# Substitutions in an antibody Fv designed against ThiS

The target was the thiamine biosynthesis protein ThiS from Actinomycetes.

Target sequence: MELTVNGDTVQIDGPVDVPKLLAHMGFPDRGIAVAVDGVVRPKTLWSEEIGDYSEIDVLTAVQGG

Starting Fv, numbered sequentially along each chain: VH: QVQLVQSGAEVKKPGASVKVSCKAFGYDFTTARIHWVRQAPGQGLEWVGWIAPLFGRTKYAQKFQGRVTMTRDTSISTAYMELSRLRSDDTAVYYCARQEKPRYRRTLGVWGQGTMVTVSS VL: DIQMTQSPSSVSASVGDRVTIACRASQDVYDLLNWYQQRPGKAPQLLIYAASNLQSGVPSRFSGSGSGTDFTLTINSLQPEDFATYYCQQSKSSLYTFGGGTKLEIK

Here is the predicted structure of the unmutated complex.
Amino acid sequence: MELTVNGDTVQIDGPVDVPKLLAHMGFPDRGIAVAVDGVVRPKTLWSEEIGDYSEIDVLTAVQGG
Amino acid sequence: QVQLVQSGAEVKKPGASVKVSCKAFGYDFTTARIHWVRQAPGQGLEWVGWIAPLFGRTKYAQKFQGRVTMTRDTSISTAYMELSRLRSDDTAVYYCARQEKPRYRRTLGVWGQGTMVTVSS
Amino acid sequence: DIQMTQSPSSVSASVGDRVTIACRASQDVYDLLNWYQQRPGKAPQLLIYAASNLQSGVPSRFSGSGSGTDFTLTINSLQPEDFATYYCQQSKSSLYTFGGGTKLEIK
């Protein structure tokens, strides 16, 4: 399936949820906010499936540091 | 009603900068990307870039890298596009448009009225 | 970048005519192809999304077809309000691109 993550195209085998995507991309699982199609997905919903062509934005707290 | 209202026309000299605003109404501003598209007189549509308002992430067409900056103020539901080092060929109407995903397919469903930017000596 | 080529660049037609406009992508865009109508002095308006789906409020005389690289917009039985410029646009890439436009004029 094809997604975008922070504006870049990503190919990943479906089905995909937030934990699988973070692991695929090498992001940490703490200090992170994730939005799917412009809507924050709270950690309690991270197990929900991410649809094809979804636009994912990931914000990490460690960017400066 | 979902609506985008843009700031008024601007006249600038070459070398200056311009900042166009786009205020959103009728929806949660953070839930949709805002795209900027320009149209020089008598010419076609040219995509400039987008901003994702929730986290402020941007993507720009290569032609505009280094000259365009897109920002937003979520407290007033407003997106901005600033274009620097203006030249006469930047003269155009600048539109903002809201991205939509009907049936999970990306499109530009709601457009602002356009802002004329004229760059002349 | 994905290049979008429209043809023809302009067409003259009469009310009641059938018109087709072609759009070709430089690479596969699947069904992520949109059509916009722009009347003189107005902002563009979404007409068709995902190659073939009419936007709400668009008359059924408009239709879209195609997938991959080759797409067509068809207008059956032209009305006076249909004389405008039409643009295709791909949204497969996060870097959107528009076709050069097709101006539809009264004969």

All structures and binding changes described here were predicted by computer, and none was measured experimentally.

## Round 1: heavy-chain Q99A

Heavy-chain Q99A, in CDR-H3, was disfavored by the calculation relative to the starting design, which served as the first baseline. The glutamine had formed a hydrogen bond with target E55, a strand residue. Alanine has no polar group to offer a carboxylate, so losing that bond was a plausible cause, although the variant could not be placed reliably on the target. Q99 was retained.

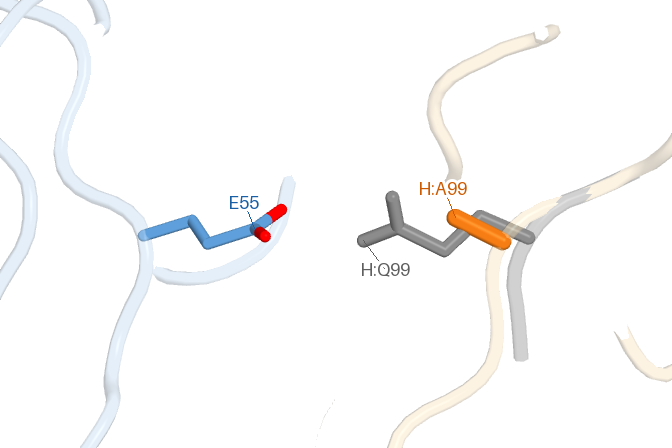
Heavy-chain Q99A beside target E55, with the old side chain in gray, the new one in orange and the target in blue. Each close-up shows one of several predicted models, with close polar atoms joined by dashes; some don't hold up in repeat predictions, and the text doesn't count them.

## Round 2: heavy-chain W50F

In CDR-H2, heavy-chain W50F was predicted to diminish binding. The tryptophan had rested against target G7, in a loop where the lack of a side chain lets a flat ring approach the backbone. The phenylalanine variant gave no dependable pose, so its contacts were unknown, but the smaller ring may have covered this surface less well. The baseline stayed as it was.

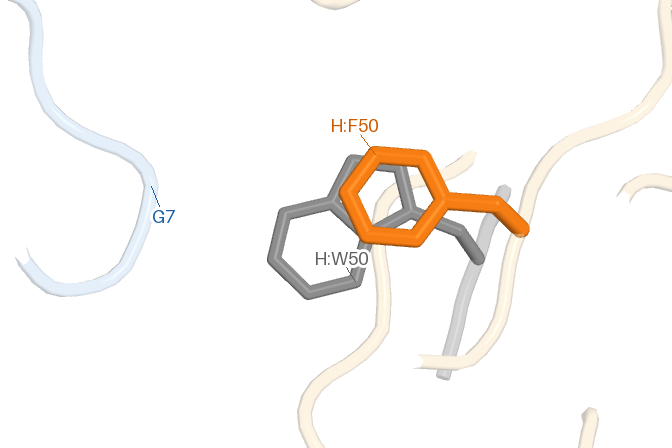
Heavy-chain W50F with target G7.

## Round 3: heavy-chain L54V

The calculation strongly favored heavy-chain L54V, another CDR-H2 substitution. Leucine had leaned on target V40, whereas the shorter, β-branched valine sat against target A35, G38 and D57. Its neighbor, heavy-chain F55, added contacts with target V34 and V40, and heavy-chain T30 gained a hydrogen bond to the backbone of target G38.

Some contacts were given up: heavy-chain R57 lost its salt bridge to target D57, and heavy-chain R105 and R106 stopped packing against target Y53 and E55, respectively. The smaller side chain probably let CDR-H2 settle more snugly onto the target's alanines and valines, a fit that outweighed those losses. L54V entered the baseline.

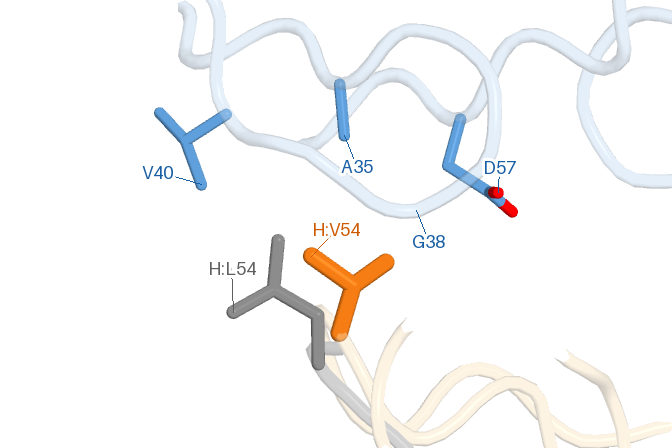
Heavy-chain L54V among target A35, G38, V40 and D57.

## Round 4: heavy-chain Y104P

Heavy-chain Y104P, in CDR-H3, left predicted binding essentially unchanged. The tyrosine had lain against target Y53, and proline made no lasting contact with the target. Meanwhile, heavy-chain R105 moved onto target Y53 and heavy-chain R106 formed a salt bridge with target E2. These neighbors may have compensated for the missing ring. The substitution was not carried forward.

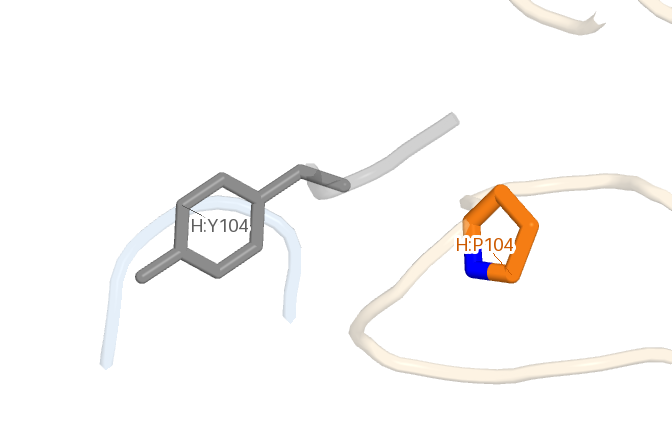
Heavy-chain Y104P, with the old binder superimposed on the new pose and no target residue near enough to be drawn.

## Round 5: heavy-chain F55L

Heavy-chain F55L was predicted to diminish binding sharply. From CDR-H2, the phenylalanine had spread across target A33, V34, A35, V40, D57 and L59, a mostly nonpolar patch built largely from strands. With leucine, no trustworthy arrangement of the complex emerged. Leucine is also hydrophobic, so the result suggested that the patch needed the breadth and flatness of the ring. The baseline kept F55.

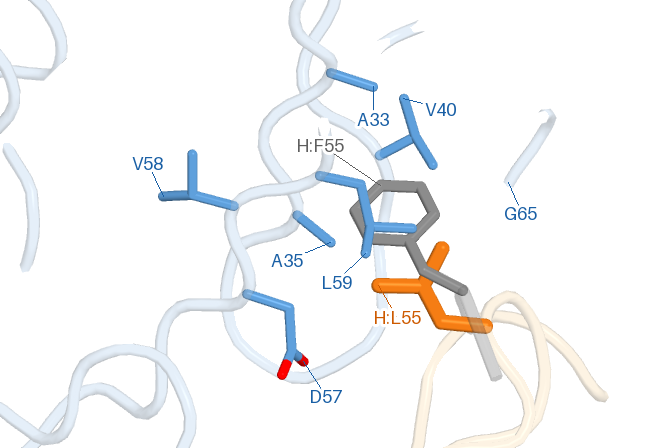
Heavy-chain F55L with nearby target residues, including A33, A35, V40, D57 and L59.

## Round 6: heavy-chain F55I

At the same position, heavy-chain F55I was heavily disfavored by the calculation. The variant's placement was too uncertain to show what became of the phenylalanine's contacts around target A35 and L59. Isoleucine branches closer to the backbone than leucine does, but neither aliphatic shape appeared able to stand in for the ring. The substitution was dropped.

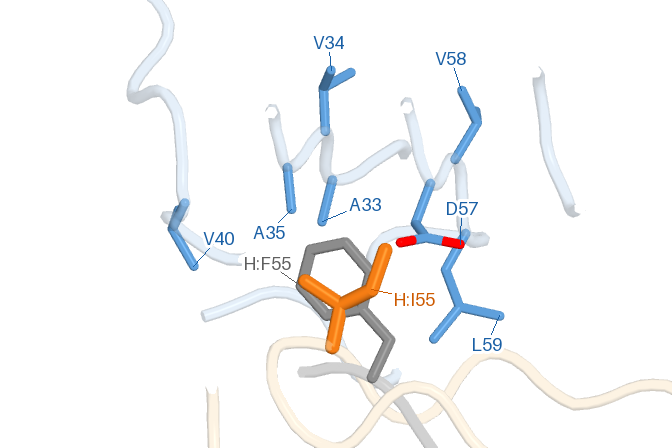
Heavy-chain F55I with target A33, V34, A35, V40, D57, V58 and L59.

## Round 7: light-chain L32F

Light-chain L32F, in CDR-L1, was predicted to boost binding. Although the leucine had touched target Y53 in the starting design, it had no consistent target contact in the current baseline. Phenylalanine reached that loop tyrosine and packed against it, a pairing that suits broad aromatic surfaces.

Elsewhere, light-chain K92 gained a salt bridge to target E2, heavy-chain K59 came against target G7, and heavy-chain R106 again packed against target E55. Heavy-chain Y104 left target Y53, and heavy-chain T30 lost its hydrogen bond to the backbone of target G38. The benefit may therefore have come from both the new ring contact and a wider adjustment of the interface. L32F joined heavy-chain L54V in the baseline.

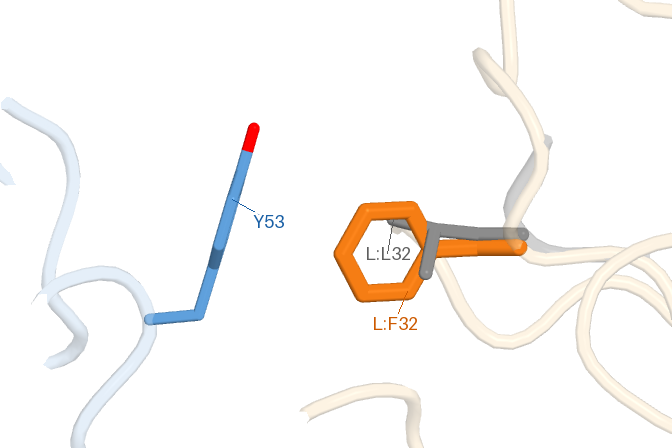
Light-chain L32F beside target Y53, with the old binder superimposed on the new pose.

## Round 8: heavy-chain R105I

The calculation disfavored heavy-chain R105I in CDR-H3. In this baseline the arginine lay against target Y53, while isoleucine found no stable partner. Heavy-chain K101 also lost its salt bridge to target D37 and its hydrogen bond to the backbone of target Y53, and heavy-chain R106 no longer packed against target E55.

Heavy-chain T30, Y104 and R106 picked up contacts with target G38, Y53 and E2, respectively, but these apparently did not make up the difference. A β-branched residue here may have shifted the loop that presented K101. R105 stayed.

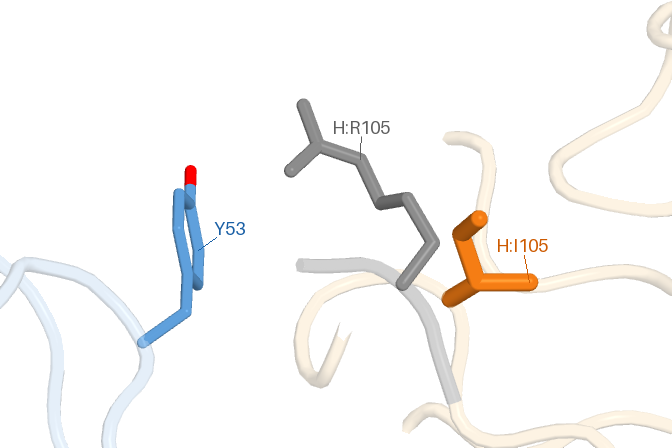
Heavy-chain R105I with target Y53.

## Round 9: light-chain S94Y

Light-chain S94Y, in CDR-L3, was predicted to diminish binding. Serine had both nestled against target G7 and formed a hydrogen bond with its backbone. Tyrosine preserved the packing but not the bond. Its hydroxyl sits at the far end of a rigid ring, and the bulkier residue probably could not reproduce serine's close approach to the loop. The baseline was unchanged.

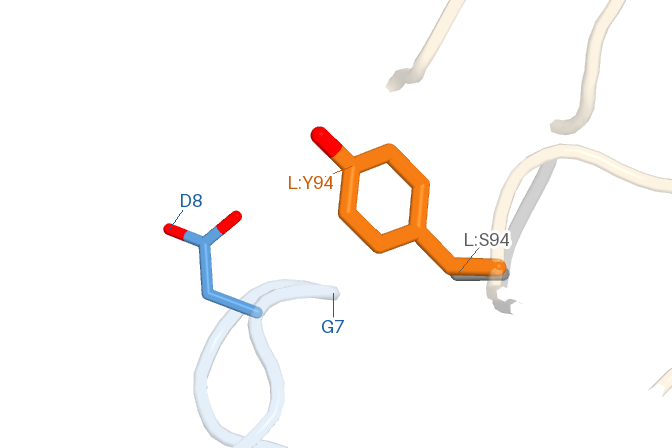
Light-chain S94Y near target G7 and D8.

## Round 10: light-chain Y96F

Light-chain Y96F, which removed a hydroxyl from CDR-L3, was favored by the calculation. Neither residue was in steady contact with the target. The difference appeared at heavy-chain K101, which gained packing and a salt bridge with target E55. The effect thus seemed indirect, perhaps through the way CDR-L3 supported CDR-H3, though the contacts did not establish a mechanism. Y96F was added to the baseline.

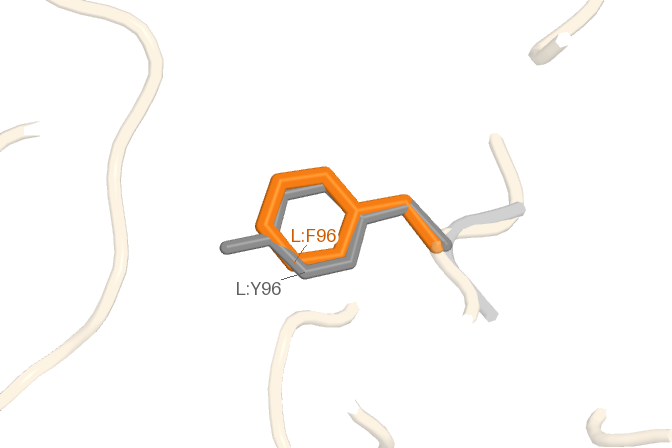
Light-chain Y96F, with no target residue close enough to be drawn.

## Round 11: heavy-chain T31L

The calculation was about neutral on heavy-chain T31L in CDR-H1. Threonine had only grazed the target loop of D37, G38 and V39, and leucine did the same. Extra nonpolar bulk at this edge of the interface brought no closer packing, which was consistent with the lack of change. T31 was kept.

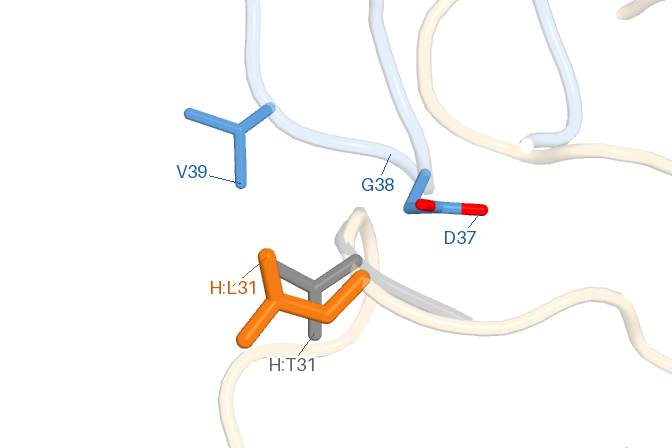
Heavy-chain T31L alongside target D37, G38 and V39.

## Round 12: heavy-chain Q99V

Heavy-chain Q99V was predicted to diminish binding greatly. The glutamine's hydrogen bond to target E55 disappeared, and valine made no persistent contact in its place. Further along CDR-H3, heavy-chain K101 lost its salt bridge to target D37, its hydrogen bond to the backbone of target Y53 and its packing against target E55. Heavy-chain P102 did come to rest on target Y53. Valine appeared both to remove a polar partner and to unsettle the loop, and it was not adopted.

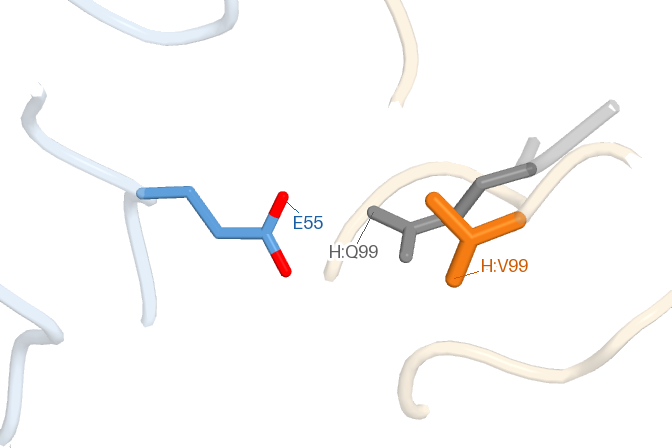
Heavy-chain Q99V with target E55.

## Round 13: heavy-chain F55Y

The calculation strongly disfavored heavy-chain F55Y. Tyrosine still covered target A33, A35, D57 and L59, but lacked phenylalanine's contacts with target V34 and V40. Heavy-chain K101 lost its packing and salt bridge with target E55, while heavy-chain K59 gained a hydrogen bond to the backbone of target G7.

Burying a hydroxyl without a partner is costly, and it may have displaced the ring on this largely nonpolar patch. Together with the leucine and isoleucine variants, this pointed to a need for a side chain that was both aromatic and nonpolar. F55 remained in the baseline.

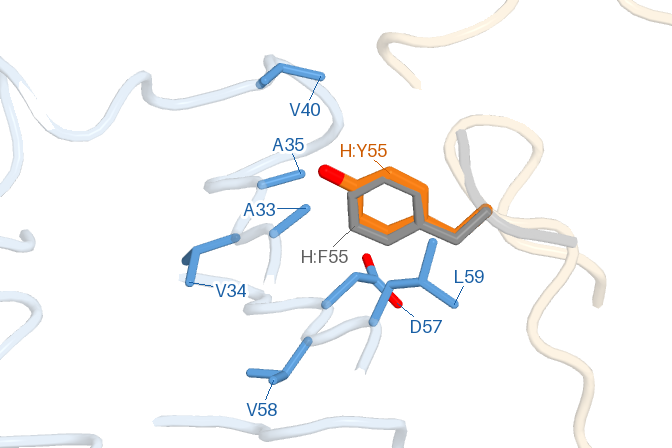
Heavy-chain F55Y with target A33, V34, A35, V40, D57, V58 and L59.

## Round 14: heavy-chain Q99R

Heavy-chain Q99R was predicted to diminish binding by a wide margin. Locally the exchange looked attractive, since arginine replaced the glutamine's hydrogen bond to target E55 with packing and a salt bridge. However, heavy-chain K101 lost its links to target D37 and the target Y53 backbone, and heavy-chain K59 came away from target G7. New contacts from heavy-chain T30, P102 and R106 to target G38, Y53 and E2, respectively, did not rescue the variant.

Heavy-chain R33, K101 and R106 already surrounded target E55, so another long cation may have crowded the site. Across the variants at position 99, glutamine seemed to offer a hydrogen bond at a size and charge that CDR-H3 could accommodate. It stayed in place.

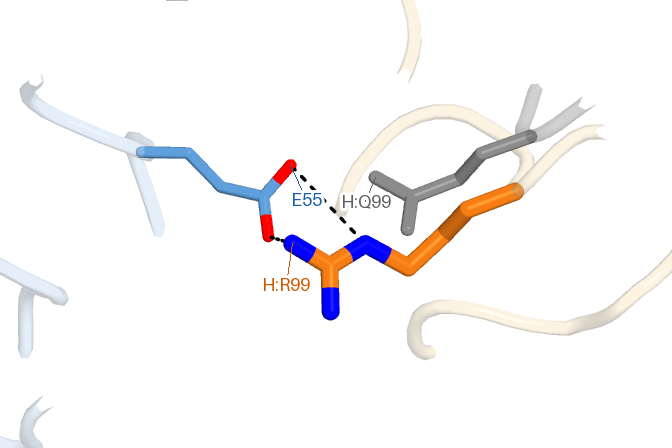
Heavy-chain Q99R beside target E55.

## Round 15: light-chain Y30M

Light-chain Y30M, in CDR-L1, made no appreciable difference to predicted binding. Tyrosine had merely brushed target Y53, whereas the flexible methionine packed against it. The contacts did not explain why the closer fit brought no gain, although light-chain F32 already engaged that residue. The baseline retained Y30.

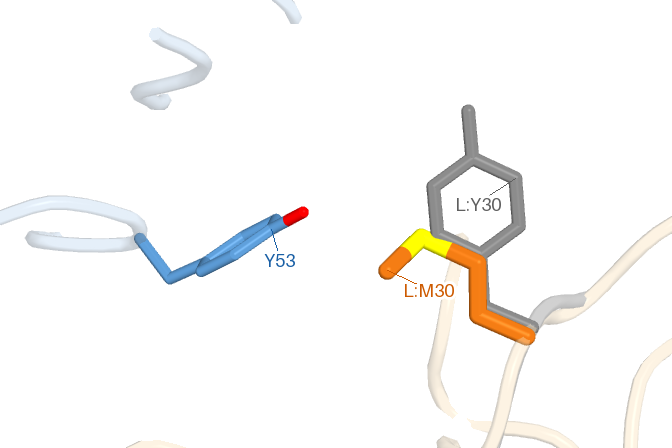
Light-chain Y30M near target Y53.

## Round 16: light-chain S94E

Light-chain S94E was disfavored by the calculation. Glutamate packed against target T4 and G7 and formed a hydrogen bond with T4, but the serine's bond to the G7 backbone was gone, even though heavy-chain K59 gained one there. The new carboxylate also lay close to target E55, where like charges would be expected to repel. As with tyrosine, a larger residue had given up the backbone bond, and here repulsion probably added to the cost. S94 was retained.

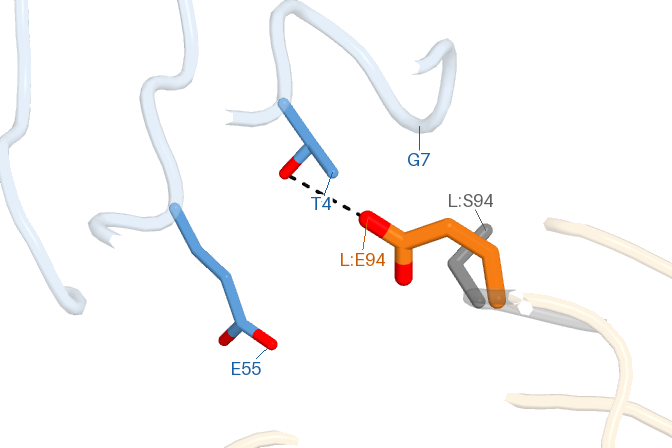
Light-chain S94E among target T4, G7 and E55.

## Final design: heavy-chain L54V + light-chain L32F + light-chain Y96F

The best design was the baseline reached in round 10, carrying heavy-chain L54V + light-chain L32F + light-chain Y96F. The calculation strongly favored it over the starting design, and its interface was predicted with confidence.

Final sequence: VH: QVQLVQSGAEVKKPGASVKVSCKAFGYDFTTARIHWVRQAPGQGLEWVGWIAPVFGRTKYAQKFQGRVTMTRDTSISTAYMELSRLRSDDTAVYYCARQEKPRYRRTLGVWGQGTMVTVSS VL: DIQMTQSPSSVSASVGDRVTIACRASQDVYDFLNWYQQRPGKAPQLLIYAASNLQSGVPSRFSGSGSGTDFTLTINSLQPEDFATYYCQQSKSSLFTFGGGTKLEIK

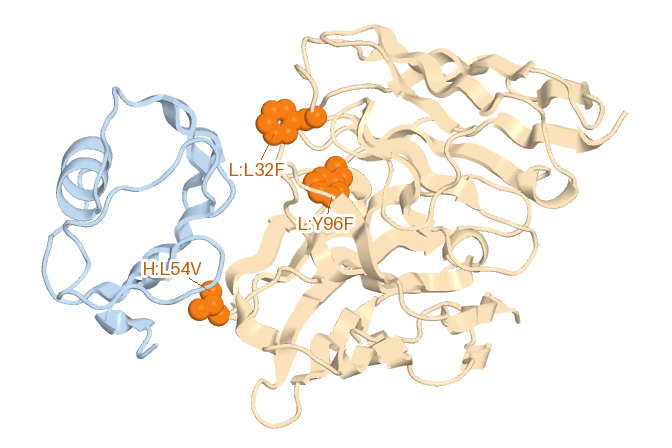
The whole final complex, with the target in pale blue, the binder in pale orange and the side chains that differ from the start as orange spheres.

## What ThiS wanted from a binder

On the mostly nonpolar patch around target A33, A35, V40 and L59, the predictions favored phenylalanine at heavy-chain position 55 beside a compact valine at 54. Target Y53 was better served by phenylalanine than by leucine at light-chain position 32. The target's G7 loop suited a broad tryptophan at heavy-chain position 50 and a small, hydrogen-bonding serine at light-chain position 94.

Around target E55, the favored design combined neutral heavy-chain Q99 with positively charged heavy-chain R33, K101 and R106. K101 also reached target D37 and the target Y53 backbone, and its contacts seemed to benefit from arginine at heavy-chain position 105 and phenylalanine at light-chain position 96. Heavy-chain K59 and light-chain K92 paired with target D8 and E2, respectively, while heavy-chain R57 formed hydrogen bonds with target N6 and the target V58 backbone. Apart from R105, these charged residues were never varied, so their importance was inferred from the modelled contacts.

The predictions argued against aliphatic or hydroxyl-bearing replacements for heavy-chain F55, nonpolar or positively charged replacements for heavy-chain Q99, and bulky or acidic residues at light-chain position 94. They also disfavored every substitution seen to strip contacts from heavy-chain K101, even those that created a salt bridge elsewhere.